The target is the SciE protein of Salmonella enterica I.

Target sequence: MKKTDTLPATLSALLQEYSIAEGIQMAEQQVRENPAKALCRHSLFQLLCVAGDWSRALHQLQLCARMEANYTQEARLYRELVRCEMFRHTVFSG

Starting antibody Fv, with VH and VL each numbered sequentially: VH: QVQLVQSGAEVKKPGSSVKVSCKASGDSIDDLDISWVRQAPGQGLEWMGGIIPVLGKANYAPKFQDTVTITADKSTNTVYMEMRSLRSEDTAVYYCASDNPTETDGELDIPWGQGTLVTVSS VL: QSALTQPASVSGSPGQSITISCTGTSSDIGGGNIISWYQQHPGKAPKLMIFDLKPFFSGVSNRFSGSKSGNTASLTISGLQVEDEADYYCSSESDDEPTTVFGGGTKLTVL

In silico complex, binder last:
Amino acid sequence: MKKTDTLPATLSALLQEYSIAEGIQMAEQQVRENPAKALCRHSLFQLLCVAGDWSRALHQLQLCARMEANYTQEARLYRELVRCEMFRHTVFSG
Amino acid sequence: QVQLVQSGAEVKKPGSSVKVSCKASGDSIDDLDISWVRQAPGQGLEWMGGIIPVLGKANYAPKFQDTVTITADKSTNTVYMEMRSLRSEDTAVYYCASDNPTETDGELDIPWGQGTLVTVSS
Amino acid sequence: QSALTQPASVSGSPGQSITISCTGTSSDIGGGNIISWYQQHPGKAPKLMIFDLKPFFSGVSNRFSGSKSGNTASLTISGLQVEDEADYYCSSESDDEPTTVFGGGTKLTVL
């Protein structure tokens, strides 16, 4: 397993070494150190999705889209997916 | 929870300038997109411009491009809107607002400042 | 950018459903822009009710819903209540640049 000062390149590689909570803390630190790097925020977005923190995940992805236009389509898709997931939970639980 | 607190009301003469502050707490402005919206008495909402503080990138509605400057100061976690060459029709309440939702007890909210009344009179 | 057109006023009785329209162009309402609706009571800052055409604030607005067809977005309020009496604004925001256009506002009267 390679030694690294940053998040592993894939979510799968990260979860082999760290808990979700640990991964989120590492990603938050990377964002604090590199607040204008969309890639750092995108990594945090992915981990927040795994944790089911949909509102914080949406927040980070929308900032990515503001920073770099290549995230615009992903943000549109995610907004639809999050609302579908929230609606499904509401109806299914009710 | 993000809160936006604006500077107090101002009375200005025509031809002067005003600088309204919007201080954020609960989050860094590097994580916010801040818009400025004004509302003249009895009128609707008018978007003036916004800023992405982490990028230092401001955009303006065409009407305000020549008279408004929006800036951010990370050291005080504050966004500013300065409007020059004031006229009586610039009398309005000026709001700052974040476009980023916040969460309180499972509910999402997008914070608005309390508003700053700017009165421009001879 | 194009102004968004809303009716100046709409009225309804408690318990009824009402709809407020917001008409723009293919570049704002008809495109991929984020369409939102704000409620404003007198003397208060606006409050976001609908984000991107759907209620995101589950605790506030089961009665509030947004939709669009072509270049017209709609806010529907079901089960109208006296406290819904307010001004309502639609907005269109580009999701790649922070530019926003508001509609002219609609006064909702609950009789």

All structures and outcomes here were predicted by computer, and none was measured.

## Mutant 1: VH 31

Glycine went in place of VH Asp31, which formed a salt bridge with the target's Arg41 and a backbone hydrogen bond to His59. Predicted affinity was about the same, so the starting design remained the incumbent, the best so far. Gly31 hydrogen-bonded to Arg41 through its backbone, and the antibody shifted. New packing on SciE Ala36, Leu63 and Met67 may have offset the losses.

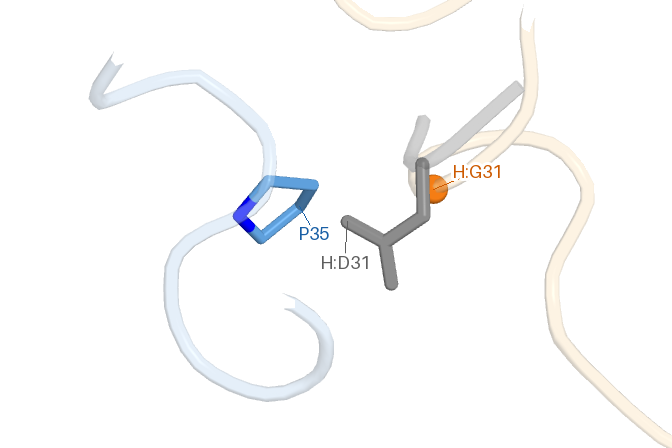
Glycine in place of VH Asp31 near SciE Pro35, with the old binder overlaid on the new pose, the old side chain gray, the new residue orange and the target blue. Here and below, any dashes link polar atoms that lie close in one sampled model; the text goes by what most predictions agree on, which may be fewer bonds.

## Mutant 2: VL 32

Tyrosine was tried in place of VL Gly32, which only grazed the target's Arg76. The mutation was expected to enhance affinity and was carried forward. Tyr32 packed against Arg76, probably because an aromatic ring offers arginine's long, flat-ended side chain a surface that glycine cannot.

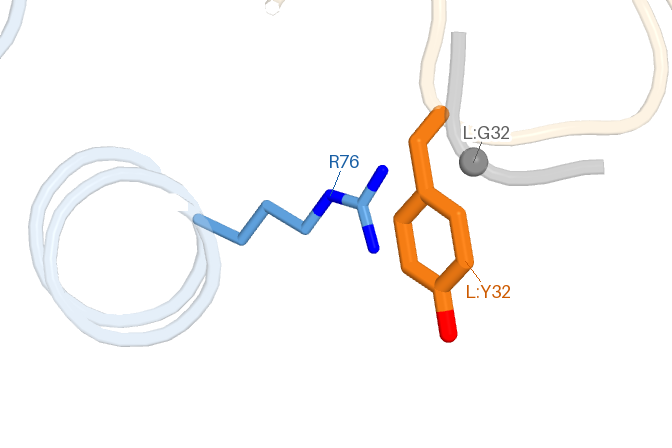
Tyrosine in place of VL Gly32, beside SciE Arg76.

## Mutant 3: VH 54 and 100

This mutant had isoleucine in place of VH Val54 and tyrosine in place of VH Asn100. The valine had rested on SciE Pro35 and Ala36, while the asparagine packed on His59 and hydrogen-bonded to it and Gln62. The pair was expected to reduce affinity sharply and was dropped. The complex could not be modelled with confidence, so the contacts offered no explanation, and neither mutation could be singled out.

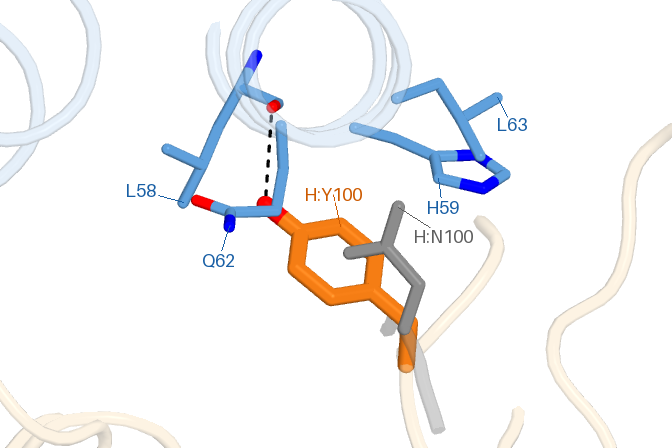
Tyrosine in place of VH Asn100, with SciE Leu58, His59, Gln62 and Leu63.

## Mutant 4: VH 103

Arginine went in place of VH Glu103, which packed on and hydrogen-bonded to the target's Ser55 but lay near the similarly charged Asp53. Little change in affinity was expected, and the incumbent stayed. Arg103 packed on SciE Arg56, perhaps trading one like-charged neighbour for another.

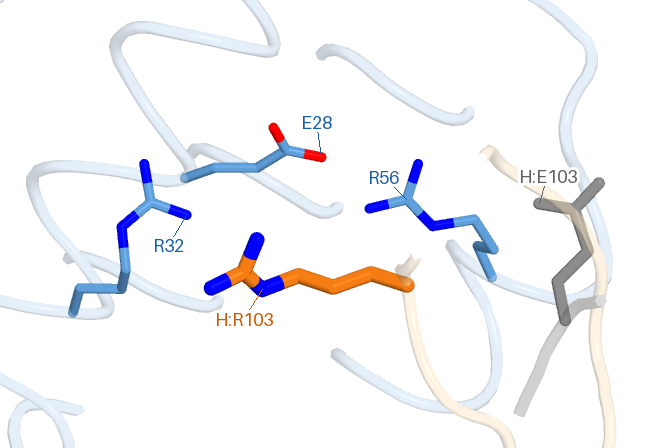
Arginine in place of VH Glu103, with SciE Glu28, Arg32 and Arg56 and the old binder overlaid.

## Mutant 5: VH 55

Isoleucine was put in place of VH Leu55, which lay against the target's Met67. Expected to enhance affinity, this mutant became the incumbent. Ile55 still touched Met67, while VL Asp52 gained packing on SciE Arg79 and VH Asn100 lost a hydrogen bond to His59. These small changes did not clearly explain the gain.

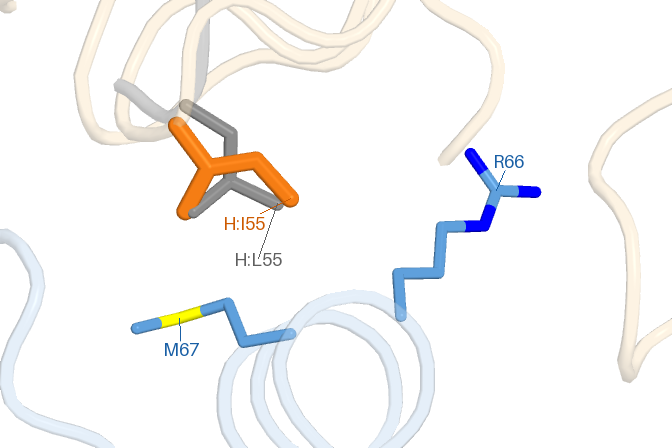
Isoleucine in place of VH Leu55, near SciE Arg66 and Met67.

## Mutant 6: VH 31 and VL 32

Methionine in place of VH Asp31, the partner of SciE Arg41 and His59, came with proline in place of VL Tyr32, which covered Arg76. Together they were expected to reduce affinity, and neither was kept. Met31 lay on the target's Val31 and Arg32, while Pro32 still met Arg76 and made a backbone hydrogen bond to Arg79. The antibody shifted, losing packing on SciE Ser55, Arg66 and Met67. Either mutation could have been responsible.

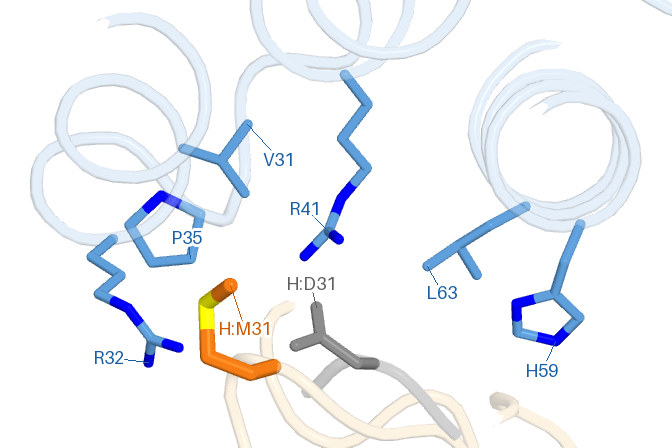
Methionine in place of VH Asp31, with SciE Val31, Arg32, Arg41 and His59.

## Mutant 7: VH 31

Asparagine was tried in place of VH Asp31, which was paired with the target's Arg41 and His59. Affinity was expected to hold steady, and the incumbent was retained. Asn31 hydrogen-bonded to Arg41 and kept the backbone bond to His59, suggesting that a neutral polar group could stand in for the charge.

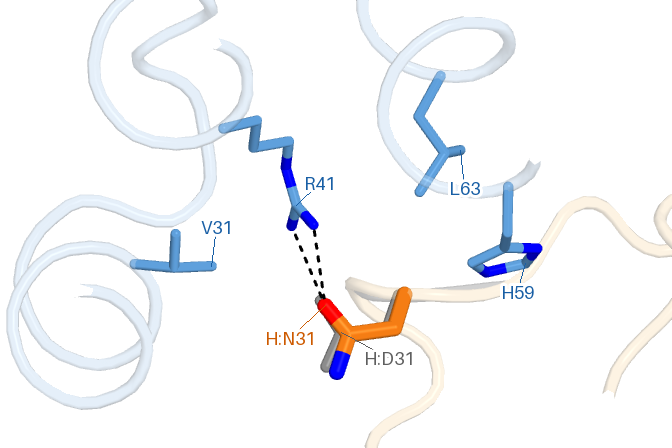
Asparagine in place of VH Asp31, with SciE Val31, Arg41, His59 and Leu63.

## Mutant 8: VH 30 and 108

Asparagine went in place of VH Asp30, and proline in place of VH Leu108. The aspartate had packed on SciE Pro35 with its backbone hydrogen-bonded to Arg41, and the leucine had touched Ser55. The combination was expected to enhance affinity, and both mutations joined the incumbent. The new residues made the same contacts as the old. Proline might have stiffened CDR-H3, but neither mutation was tested alone, and the source of the gain remained unclear.

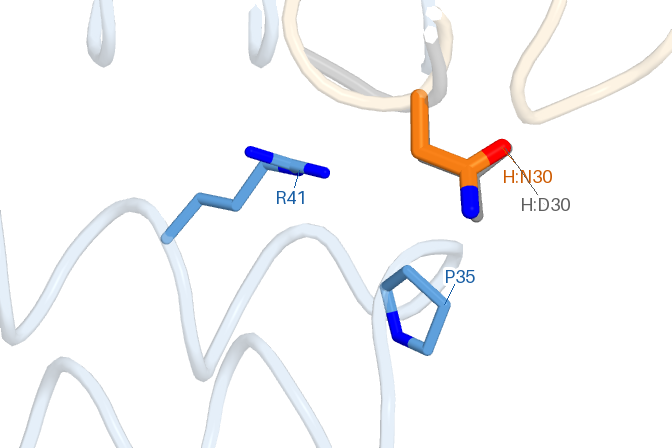
Asparagine in place of VH Asp30, beside SciE Pro35 and Arg41.

## Mutant 9: VH 100

Threonine was put in place of VH Asn100, the hydrogen-bonding partner of the target's His59 and Gln62. It was expected to reduce affinity greatly and was discarded. Thr100 merely packed on Gln62, and as the antibody shifted, VL Asp52 lost some of its contact with SciE Arg79 and Arg83. A short, branched side chain probably could not reproduce the amide's hydrogen bonds.

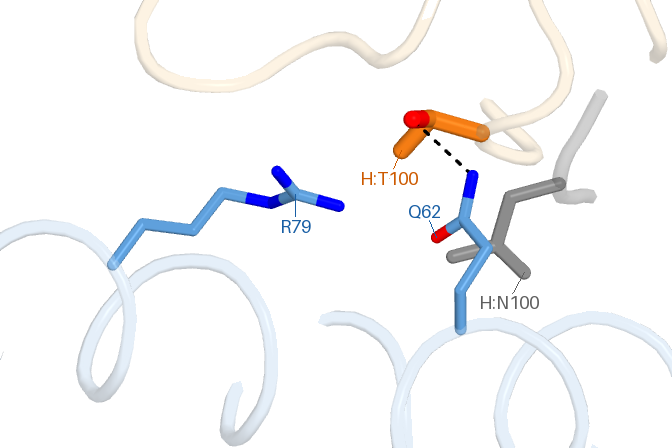
Threonine in place of VH Asn100, with SciE Gln62 and Arg79 and the old binder overlaid.

## Mutant 10: VL 52

Glycine went in place of VL Asp52, which formed salt bridges with the target's Arg79 and Arg83. A steep reduction in affinity was expected, so the incumbent stood. The antibody bound in a different orientation, with Gly52 just brushing SciE Ala36. The carboxylate had probably anchored VL to those arginines.

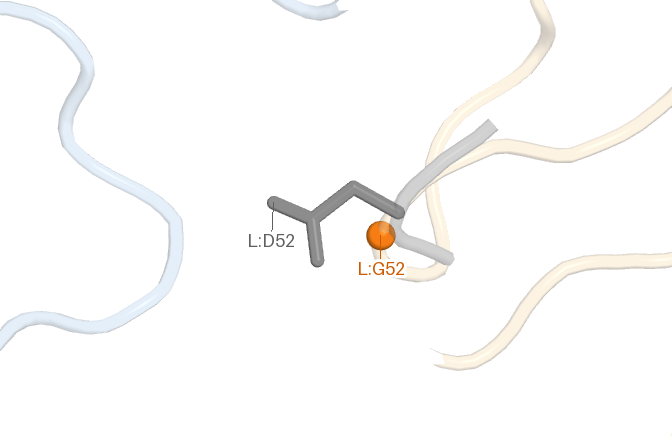
Glycine in place of VL Asp52, with the old binder overlaid and no target residue near enough to draw.

## Mutant 11: VL 93

This mutant carried tryptophan in place of VL Glu93, a salt-bridge partner of the target's Arg66. The mutation was expected to reduce affinity substantially and was not kept. Trp93 packed on Arg66, but the antibody shifted, and VL Asp95 and Pro98 lost their packing on SciE Arg76 and Arg66, respectively. The bulky ring apparently could not make up for the missing charge.

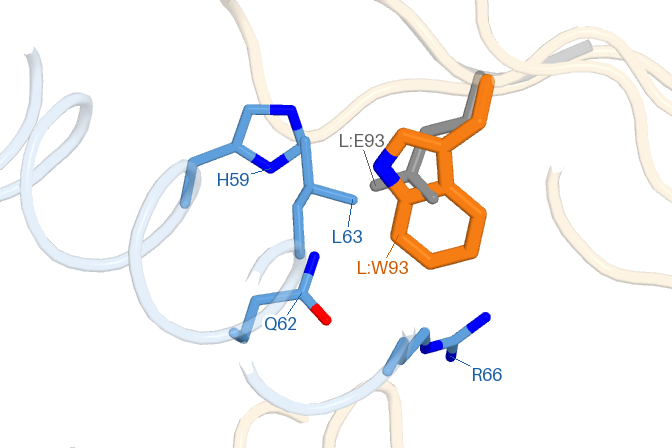
Tryptophan in place of VL Glu93, with SciE His59, Gln62, Leu63 and Arg66 and the old binder overlaid.

## Mutant 12: VH 102

Aspartate was tried in place of VH Thr102, which hardly reached the target's His59. No appreciable change in affinity was expected, leaving the incumbent as it was. Asp102 packed on SciE Arg56 and His59, hydrogen-bonding to the backbone of the former and to the latter. The cost of stripping water from a carboxylate may have cancelled the benefit.

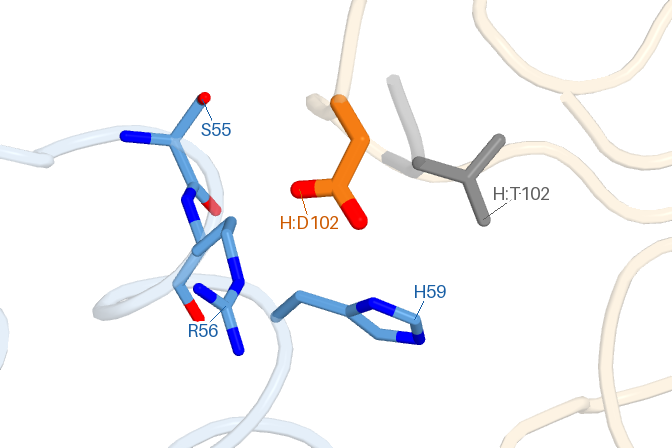
Aspartate in place of VH Thr102, with SciE Ser55, Arg56 and His59.

## Mutant 13: VH 31 and VL 57

Asparagine in place of VH Asp31, the partner of SciE Arg41 and His59, was combined with serine in place of VL Phe57, which lightly touched Trp54. This pairing was expected to reduce affinity and was set aside. Asn31 bonded as before, Ser57 made no lasting contact, and VH Asp33 and VL Pro98 lost their packing on the target's Arg66. Since Asn31 alone had been neutral in an earlier incumbent, the serine was the likelier cause, though it was never tested alone.

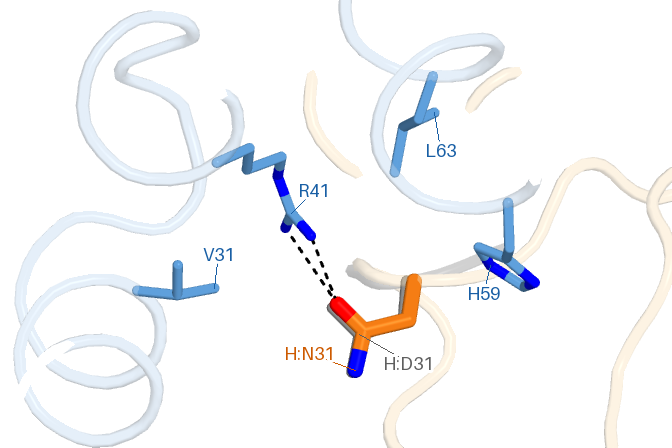
Asparagine in place of VH Asp31, shown with SciE Val31, Arg41, His59 and Leu63.

## Mutant 14: VH 55

Threonine went in place of VH Ile55, which rested on the target's Met67. Affinity was expected to stay much the same, and isoleucine was retained. Thr55 also packed on Met67. Both residues branch at the beta carbon, unlike the original leucine, so shape may have mattered more than hydrophobicity.

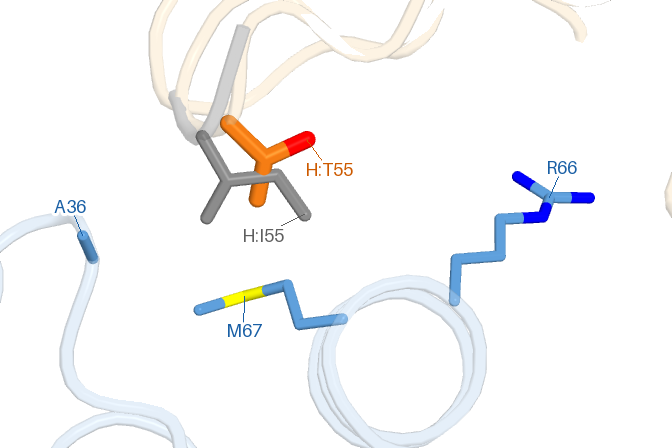
Threonine in place of VH Ile55, near SciE Ala36, Arg66 and Met67.

## Mutant 15: VH 31

Isoleucine was put in place of VH Asp31, which engaged the target's Arg41 and His59. A large reduction in affinity was expected, and the mutant was dropped. Ile31 packed on SciE Val31 and Arg32, with a backbone hydrogen bond to Arg41. The antibody shifted, and VH Asn30, Asp33 and Val54 lost contacts. Because glycine and asparagine had been tolerated, hydrophobic bulk was a likelier problem than the lost charge.

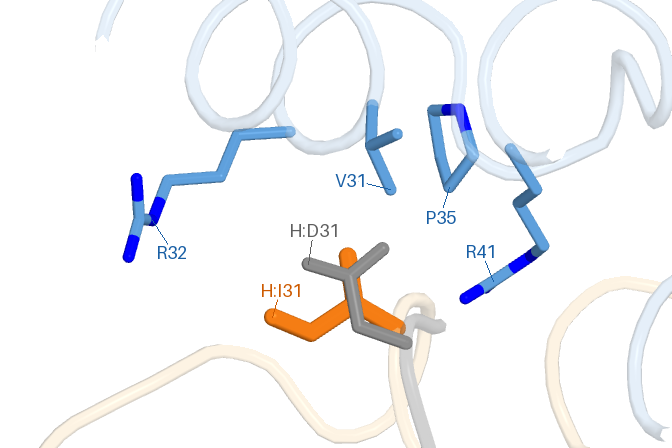
Isoleucine in place of VH Asp31, with SciE Val31, Arg32, Pro35 and Arg41 and the old binder overlaid.

## Mutant 16: VH 31 and 33

This mutant had asparagine in place of VH Asp31 and glutamate in place of VH Asp33, removing aspartates that formed salt bridges with SciE Arg41 and Arg66, respectively. Predicted affinity hardly moved, so the incumbent stayed. Asn31 hydrogen-bonded to Arg41, and Glu33 kept both the packing and the salt bridge with Arg66, which seemed to accept either length of acid.

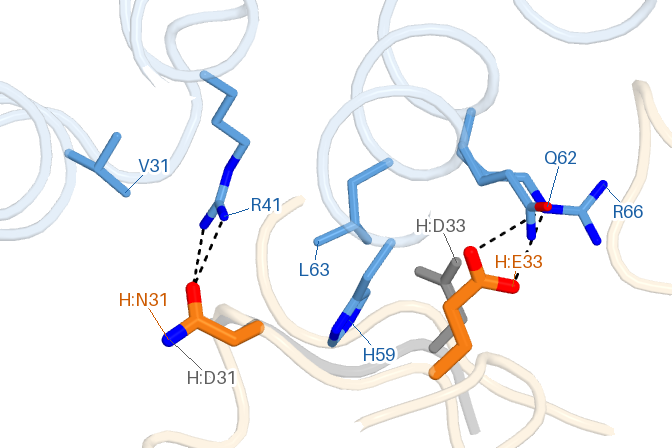
Asparagine in place of VH Asp31 and glutamate in place of VH Asp33, with SciE Arg41, His59 and Arg66.

## Mutant 17: VH 32

Isoleucine was tried in place of VH Leu32, which made no consistent contact with the target. The mutation was expected to leave affinity essentially unchanged and was not adopted. Ile32 did not engage SciE either, so this conservative swap probably had little to disturb.

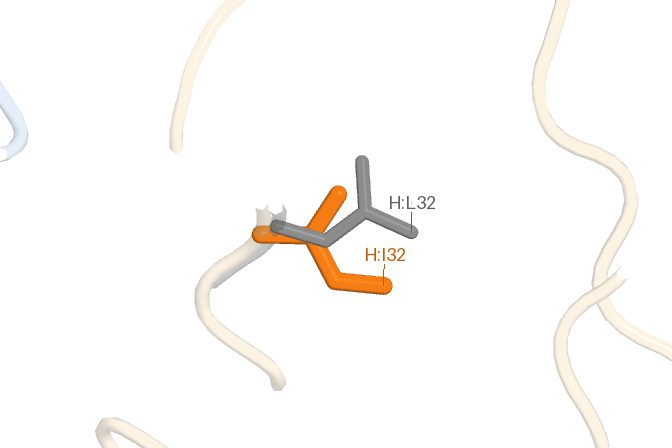
Isoleucine in place of VH Leu32, with no target residue near enough to draw.

## Mutant 18: VH 100 and VL 52

Glutamate went in place of VH Asn100, and serine in place of VL Asp52. The asparagine had held SciE His59 and Gln62, and the aspartate Arg79 and Arg83. The pair was expected to reduce affinity and was not kept. In a different binding orientation, Glu100 formed salt bridges with the target's Arg76 and Arg79, while Ser52 hydrogen-bonded to the backbone of Pro35. The new contacts apparently did not repay the loss of the old, though the mutations' effects could not be separated.

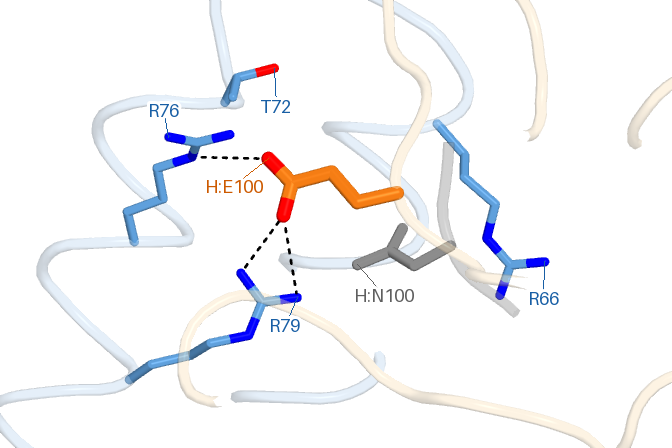
Glutamate in place of VH Asn100, with SciE Arg66, Thr72, Arg76 and Arg79 and the old binder overlaid.

## The resulting antibody

The best design was mutant 8, carrying VH Asn30, Ile55 and Pro108 and VL Tyr32. Together these were expected to enhance affinity greatly over the starting antibody, although the interface was modelled with only moderate confidence.

Final sequence: VH: QVQLVQSGAEVKKPGSSVKVSCKASGDSINDLDISWVRQAPGQGLEWMGGIIPVIGKANYAPKFQDTVTITADKSTNTVYMEMRSLRSEDTAVYYCASDNPTETDGEPDIPWGQGTLVTVSS VL: QSALTQPASVSGSPGQSITISCTGTSSDIGGYNIISWYQQHPGKAPKLMIFDLKPFFSGVSNRFSGSKSGNTASLTISGLQVEDEADYYCSSESDDEPTTVFGGGTKLTVL

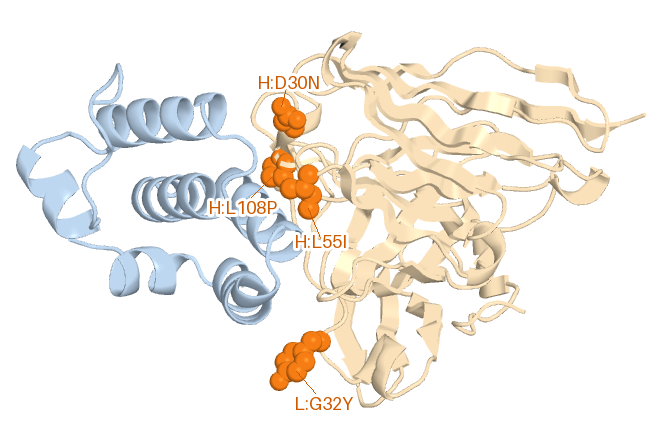
The final complex, with SciE pale blue, the antibody pale orange and the side chains that differ from the start as orange spheres.

## What the predictions favored

The predictions favored acidic side chains facing SciE's helical arginines: VL Asp52 at Arg79 and Arg83, and VL Glu93 with an acid at VH 33 at Arg66. VL Asp95 also paired with Arg76 and Arg79 but was never varied. At the target's His59 and Gln62, the hydrogen-bonding amide of VH Asn100 was preferred, and every mutant that replaced it was expected to reduce affinity.

Around these anchors, the predictions favored tyrosine at VL 32 against SciE Arg76, a beta-branched residue at VH 55 against Met67, and aspartate, asparagine or glycine at VH 31 near Arg41. VH Asn30 and Pro108 were favored as a pair.

The changes to avoid were hydrophobic bulk at VH 31, removal of the acid at VL 52 or 93, and possibly loss of VL Phe57. Extra contacts at VH 102 and charge reversal at VH 103 brought no predicted benefit. All the mutants that improved predicted affinity kept the polar anchors and the binding orientation.